A phenylalanine on a helix of the ribonuclease P protein component from Cronobacter sakazakii offers its ring to a binder, in a hydrophobic patch bordered by lysines and arginines. Every structure and outcome here reflects a prediction model's view of the interface, not a laboratory measurement.

Target sequence: MVKLAFPRELRLLTPAHFTFVFQQPQRAGTPQITILGRLNSLGHPRIGLTVAKKNVKRAHERNRIKRLTRESFRLRQHELPPMDFVVVAKRGIADLDNRELSEALEKLWRRHCRLVRGS

Starting minibinder, 65 residues: PSEEVLELIAEFKMVLLDRGGNGGMSESFLELVRDHEASPDQYRELKRVARDFARENGIPFDIPQ

Predicted complex (target, then binder):
Amino acid sequence: MVKLAFPRELRLLTPAHFTFVFQQPQRAGTPQITILGRLNSLGHPRIGLTVAKKNVKRAHERNRIKRLTRESFRLRQHELPPMDFVVVAKRGIADLDNRELSEALEKLWRRHCRLVRGS
Amino acid sequence: PSEEVLELIAEFKMVLLDRGGNGGMSESFLELVRDHEASPDQYRELKRVARDFARENGIPFDIPQ
């Protein structure tokens, strides 16, 4: 059986998982996207997302943003530090096309890597 | 909790983080519930999380049971 590319172990699955990040977040962002992060003790990164209806009204756009964000994380999971990440979509994110969104995410992942190394 | 509930919780925590934790927690909660069109189950779960957070941080949260 082929292993899932995005198993449950890579996901934030409980309110407590999200609370952990929000207690002491390392923050990087653009006007459209914030990525919060906090070092964990798991030896691998995890991700949680929120794409609120107030910021992205159309369901298919929310799904697009979630898909591209998960894909961006999945492809870089072995390069990312062992952090729990929360990706927060902000107003205007739906106006970014797939390339723009992917480039913004890549910059933010690299920024988190630099911030961890510089500490 | 469902993925949608977790997203609501994360969005609520983000709103609180950006506001700096001053007054207005109940207002932010009600606005989020309205804007998301939360189901009764989502409302209850989010309310529980908000109440726990308010208690742990000594912040007013005036939403009735």

That phenylalanine is target F18, and the binder's first helix lies across it, while the second helix reaches the target loop bearing K53 and K54. All mutations are in the binder. Each step is made on, and compared with, the current lead, the best design so far.

## Step 1: E11D

What happens when E11D shortens an acidic side chain in the first helix?

Result: Predicted affinity decreases, and the mutation is dropped. Aspartate keeps the salt bridge to target K54 but loses glutamate's packing against target A52 and K54. The extra methylene therefore seems to contribute something that charge alone does not.

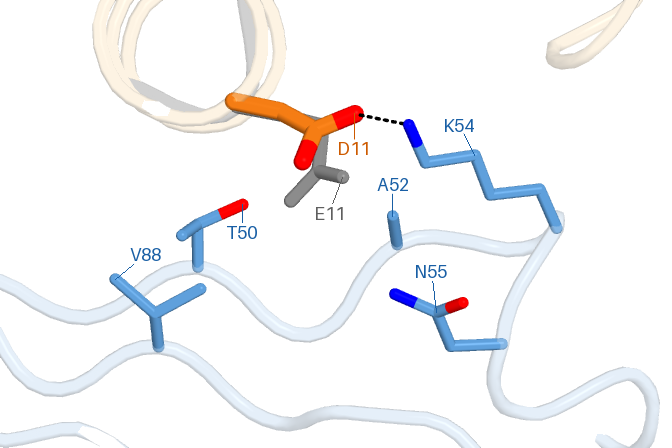
E11D, with the old side chain in gray, the new one in orange, and target residues including A52 and K54 in blue. Each close-up shows one of several predicted models, with close polar atoms joined by dashes; the description keeps to bonds found in a majority of the models.

## Step 2: E11Y

How does an aromatic ring fare at the same position, with E11Y?

Result: The modelled interface deteriorates sharply, so E11 stays. The binder cannot be placed with confidence, leaving no new contacts to interpret. Tyrosine is bulkier than glutamate and cannot form its salt bridge to target K54, and either difference may contribute.

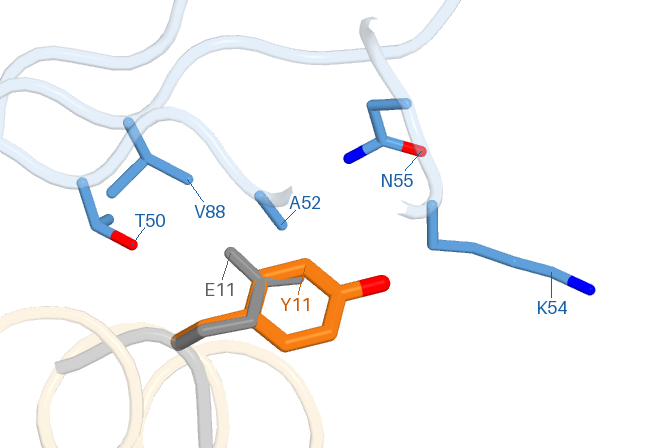
E11Y beside target T50, A52 and K54.

## Step 3: E3Q+H36F

What follows when E3Q+H36F puts an amide in the first helix and a phenyl ring in the second?

Result: The pair is expected to hurt binding greatly and is discarded. In the lead, binder E3 forms a salt bridge with target R70, and binder H36 rests against target K53. The variant has no reliable pose. Losing the charge pair is a plausible cost, but the mutations cannot be judged separately.

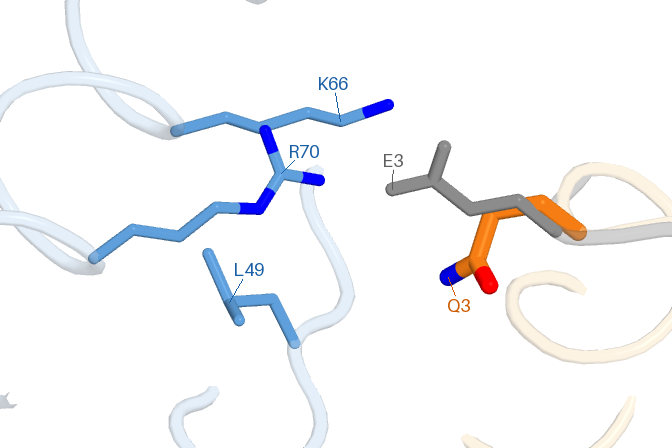
E3Q with target L49, K66 and R70.

## Step 4: P1V+E7Q

P1V+E7Q changes the N-terminal residue and neutralizes a first-helix glutamate. What is the effect?

Result: Predicted affinity falls steeply, and neither mutation is kept. Binder P1 ordinarily touches target P15, while binder E7 hydrogen-bonds with target T50 and the V51 backbone and pairs with target K66. Glutamine would give up that salt bridge, although with two mutations and no dependable pose the cause remains open.

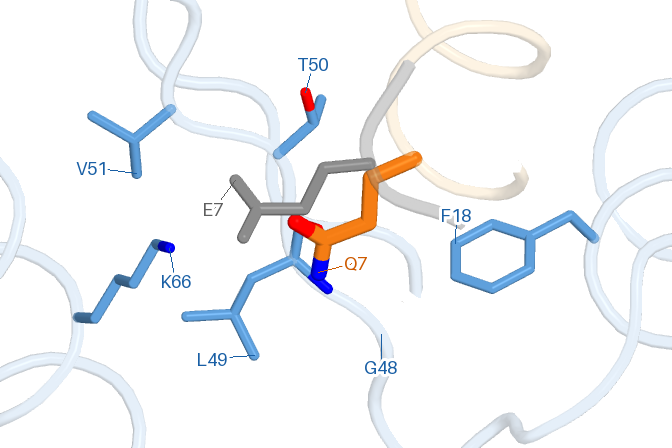
E7Q near target T50, V51 and K66.

## Step 5: E7R+L17P

How does the design respond to E7R+L17P, both in the first helix?

Result: This combination is predicted to impair binding severely, and the lead stands. No trustworthy complex emerges. Arginine would put a positive charge beside target K66, and proline could distort the helix where leucine lay against target P25 and L36. Either could account for the loss.

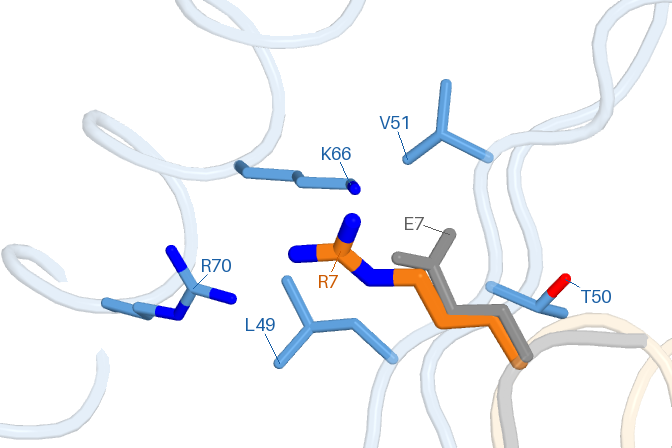
E7R alongside target T50, K66 and R70.

## Step 6: H36N

What does H36N do by exchanging a ring for a small amide in the second helix?

Result: The modelled interface improves, and this variant becomes the current lead. Histidine simply leaned on target K53. Asparagine hydrogen-bonds to the backbone of target K53 and K54 and also packs against K54. Its compact amide appears well suited to the exposed peptide groups of this loop.

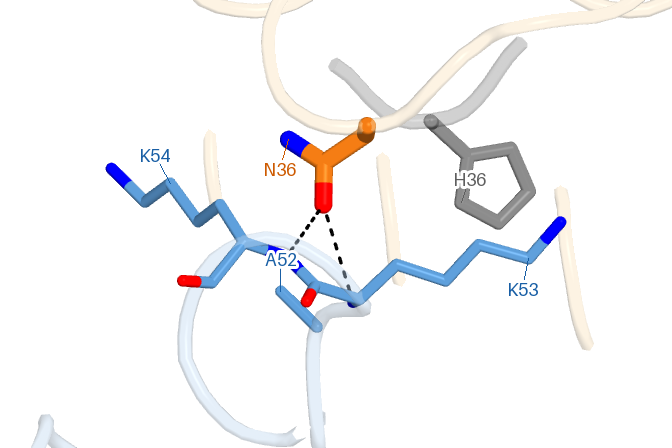
H36N next to target A52, K53 and K54.

## Step 7: L17R

With N36 carried forward, what comes of L17R in the first helix?

Result: Predicted affinity decreases greatly, so leucine remains. Binder L17 sits against target F22, P25 and L36, whereas the arginine variant finds no convincing placement. A charged group probably suits this hydrophobic patch poorly, especially with target R27 nearby.

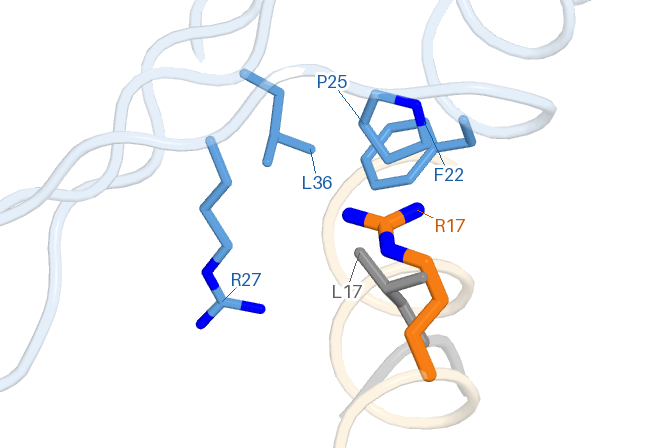
L17R among target F22, P25, R27 and L36.

## Step 8: D18G

How does D18G, which removes a first-helix side chain, affect the design?

Result: It is expected to hurt considerably and is not retained. The salt bridge to target R27 disappears, and glycine makes no lasting contact. Further away, binder P1 leaves target P15, binder E7 loses its backbone hydrogen bond to target T50 while gaining contact with target L49, and binder A10 trades target T50 for F22. This suggests that the helix shifts, through loss of the charge pair or glycine's flexibility.

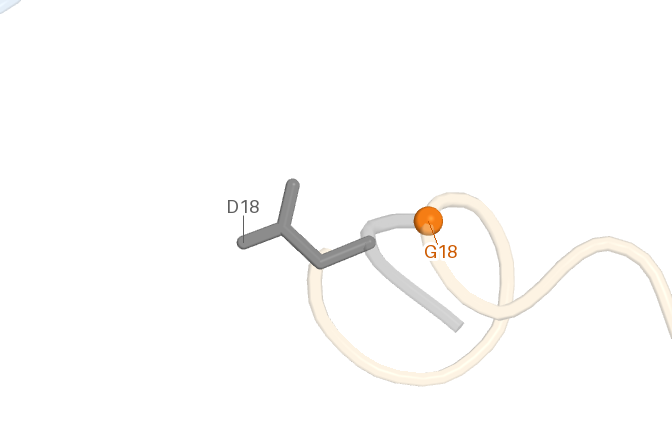
A close view of D18G in the binder.

## Step 9: L6Y+D18N

What is the outcome of L6Y+D18N, toward opposite ends of the first helix?

Result: The modelled interface deteriorates markedly, and both mutations are set aside. Binder L6 normally nestles among target L13, T14, P15 and F18, where tyrosine may be too large. Asparagine also removes the charge that pairs with target R27. The variant's placement is too uncertain to test either explanation.

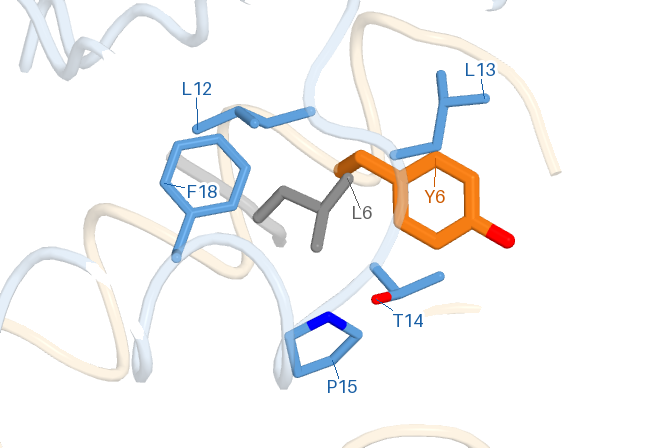
L6Y with target L13, T14, P15 and F18.

## Step 10: N36L

N36L replaces the second-helix amide with a hydrocarbon of similar size. How does it compare?

Result: A large drop in predicted affinity leaves N36 in place. Leucine's side chain cannot hydrogen-bond to the backbone of target K53 and K54, and it finds no stable contact. Binder E11 and D35 lose their packing against target A52 and K54, respectively, while binder E37 now reaches target P15 and T19. The binder seems to reorient without its polar hold on the loop.

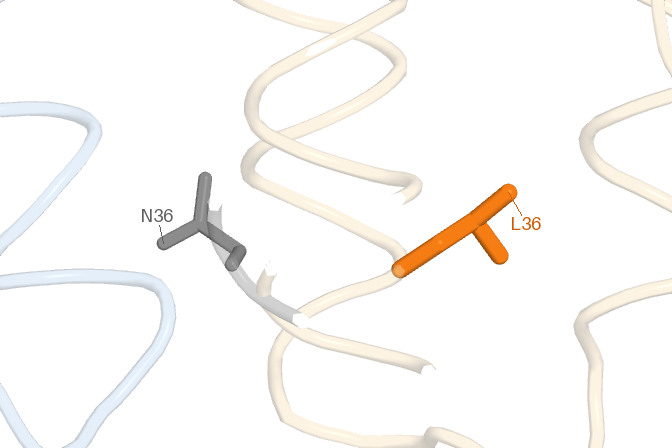
A close view of N36L in the binder.

## Step 11: E11Y

How does E11Y fare now that the lead contains N36?

Result: It is predicted to impair binding and is again rejected. Tyrosine touches target A52 but loses both the packing and the salt bridge with target K54, and binder N36 stops packing against that lysine too. Together with E11D, this suggests that the position benefits from both glutamate's charge and its reach.

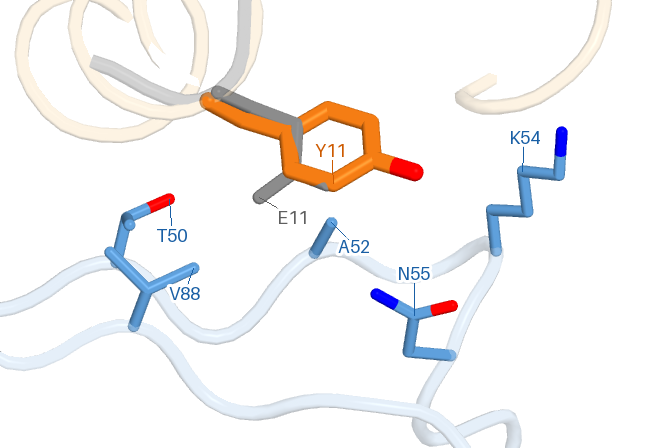
E11Y near target A52, K54 and N55.

## Step 12: A10M

What happens when A10M lengthens a side chain in the middle of the first helix?

Result: The modelled interface deteriorates severely, and alanine is kept. Its methyl group fits against target F18 and T50, while the methionine variant yields no credible pose. The likely reason is that the helix lies too close to the target here to admit more bulk.

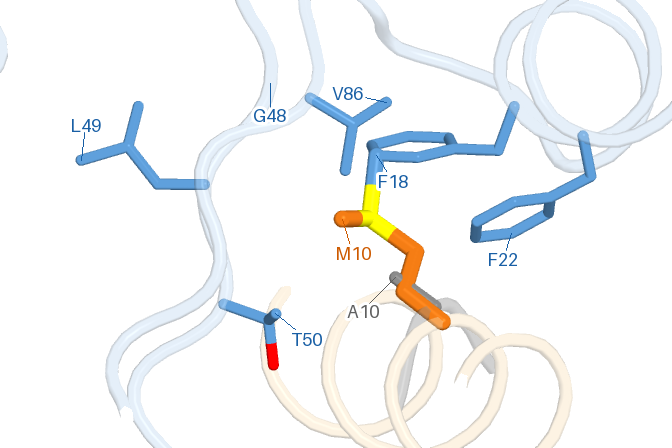
A10M amid target F18, F22, T50 and V86.

## Step 13: L32Q

What does the design make of L32Q, a polar substitution in the second helix?

Result: Predicted affinity decreases sharply, so the lead is unchanged. Binder L32 has no consistent contact with the target, yet the variant cannot be positioned reliably. The contacts do not explain this, though leucine may support the binder's own fold.

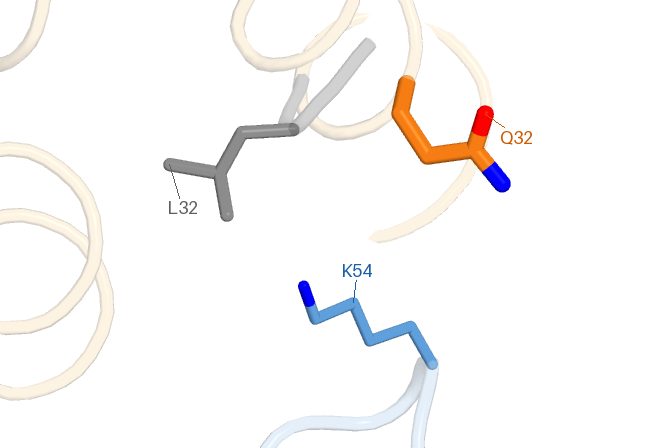
L32Q shown with target K54.

## Step 14: I9Y+D18E

I9Y+D18E brings an aromatic ring and a longer acid to the first helix. What follows?

Result: Predicted affinity increases greatly, and both mutations join N36 in the current lead. Isoleucine touched only target P15, whereas tyrosine lies against target P15 and F18 and hydrogen-bonds to target T19. Binder K13 gives up its contacts with T19, and binder F53 gains one. Glutamate preserves the salt bridge to target R27. Tyrosine's broader contact is an appealing explanation, but neither mutation is tested alone, so the credit belongs to the pair.

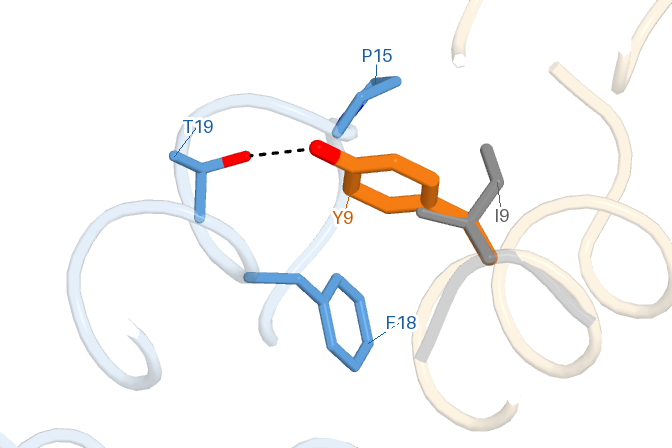
I9Y beside target P15, F18 and T19.

## Step 15: K13L+L17F

How does the first helix fare with the added hydrophobic surface of K13L+L17F?

Result: Predicted affinity is about the same, and the lead is retained. Binder K13 touched target F22, and leucine reaches target F18 as well. At binder position 17, phenylalanine keeps target F22 and P25 but exchanges target L36 for R27. The patch seems to accommodate these side chains without rewarding them.

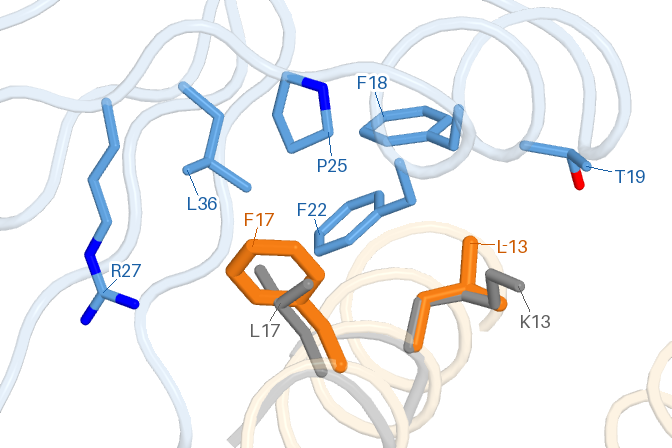
K13L+L17F with target F18, F22, P25, R27 and L36.

## Step 16: K13L

What does K13L do on its own?

Result: The modelled interface holds roughly level, so lysine stays. Leucine again adds target F18 to the existing contact with target F22. Lysine's hydrocarbon stem may already supply the useful packing here. Comparison with the previous step suggests that L17F is also close to neutral, at least alongside K13L.

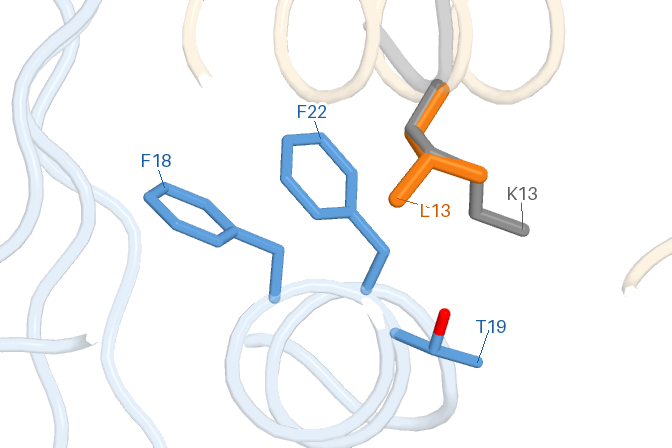
K13L next to target F18, T19 and F22.

## Step 17: E7Y+M14V

What comes of enlarging one first-helix residue and shrinking another with E7Y+M14V?

Result: The pair is predicted to impair binding substantially and is dropped. Tyrosine keeps the backbone hydrogen bond to target T50, touches target L49 and K66, and hydrogen-bonds to target R70, but the K66 salt bridge and the bond to target V51 are gone. Valine retains target F22 and V88 without reaching T34. Elsewhere, binder L17 loses target P25, binder E18 loses target R27, and binder N36 no longer packs against target K54. Either mutation could drive this widespread loosening.

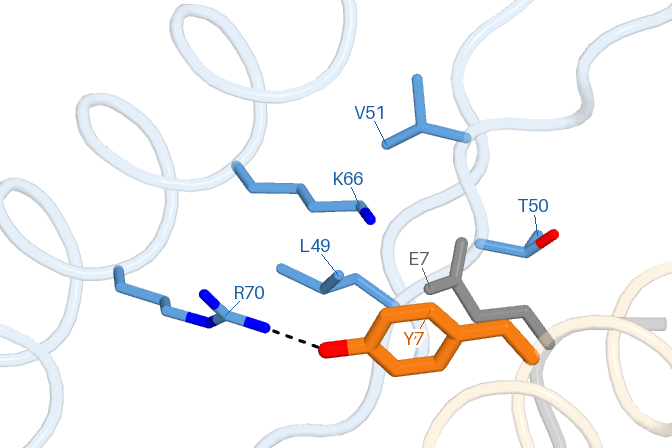
E7Y among target L49, T50, K66 and R70.

## Step 18: E7W+L17F

How do the aromatic side chains of E7W+L17F affect the first helix's fit?

Result: They are expected to hurt binding greatly, and neither is adopted. Tryptophan spreads over target L49, T50, V51 and K66, bonding to the L49 backbone and keeping the backbone bond to T50. Glutamate's salt bridge and its bond to target V51 vanish, binder E3 now pairs with target K66, and binder E11 loses a hydrogen bond to target T50. Phenylalanine again swaps target L36 for R27. Since L17F looked neutral earlier, E7W is the likelier cause.

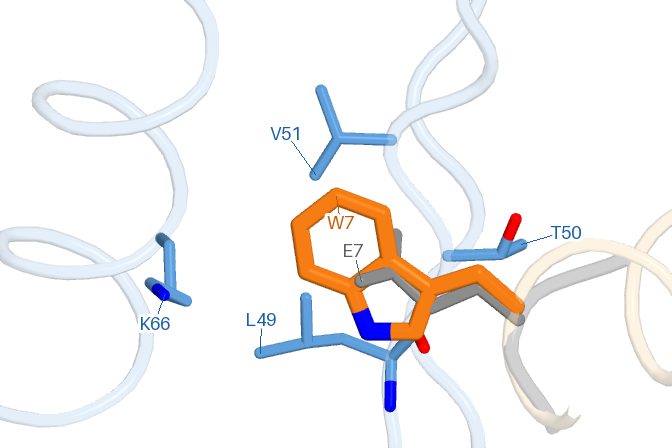
E7W with target L49, T50, V51 and K66.

## Step 19: K13L+D35E

What happens when K13L+D35E combines the first-helix leucine with a longer acid in the second helix?

Result: Predicted binding is essentially unchanged, and the lead stands. Leucine contacts target F18 and F22 as before. Glutamate keeps aspartate's packing against target K54 and adds a salt bridge to it. That lysine already pairs with binder E11, which may leave little to gain from another acid.

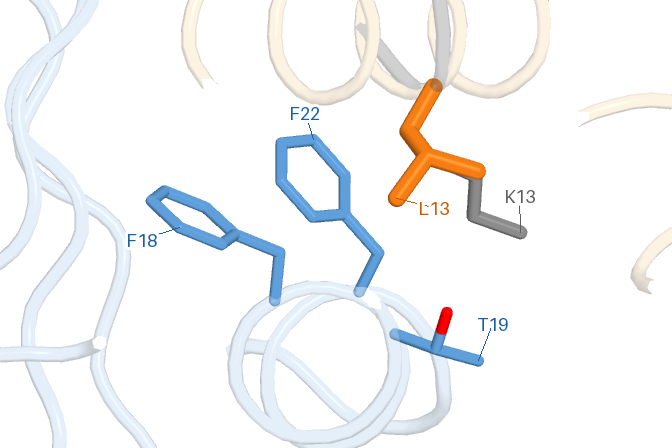
K13L alongside target F18, T19 and F22.

## The final design and what the target favors

The best design carries I9Y+D18E+H36N. Its interface is modelled with confidence, and its predicted binding is far better than that of the starting design.

Final sequence: PSEEVLELYAEFKMVLLERGGNGGMSESFLELVRDNEASPDQYRELKRVARDFARENGIPFDIPQ

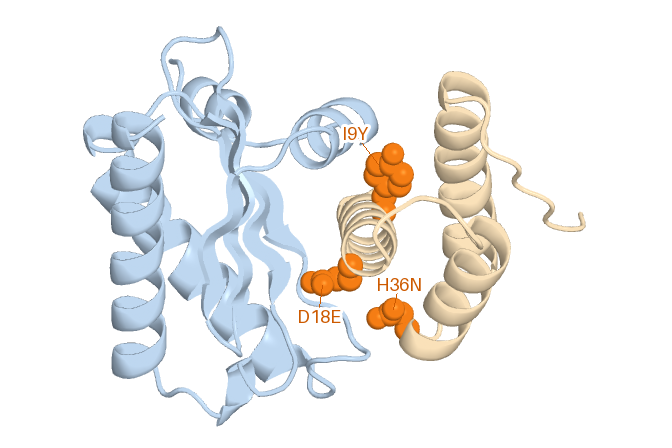
The whole final complex, with the target in pale blue, the binder in pale orange, and the side chains of I9Y+D18E+H36N as orange spheres.

The predictions favor a first helix whose nonpolar face fits closely over target P15, F18 and F22. Binder L6 and M14 supply aliphatic packing, position 10 appears to need a small side chain, and position 17 suits leucine or phenylalanine. Tyrosine at position 9, favored together with glutamate at 18, combines ring packing with a hydrogen bond to target T19.

Around that face, the models favor acids opposite the target's basic residues: binder E3 with target R70, E7 with K66, E11 with K54, and E18 with R27. On the second helix, asparagine is preferred at binder position 36, where it bonds to the backbone of the target's lysine loop. Binder positions 13 and 35 tolerate the alternatives tried, though the added contacts bring no predicted gain.

The predictions argue against shortening E11 or making it aromatic, enlarging A10, putting arginine at 17 or glycine at 18, and replacing N36 with leucine. Every variant lacking E7 also fares much worse, although each carries a second mutation. Even binder L32, with no steady hold on the target, is best preserved.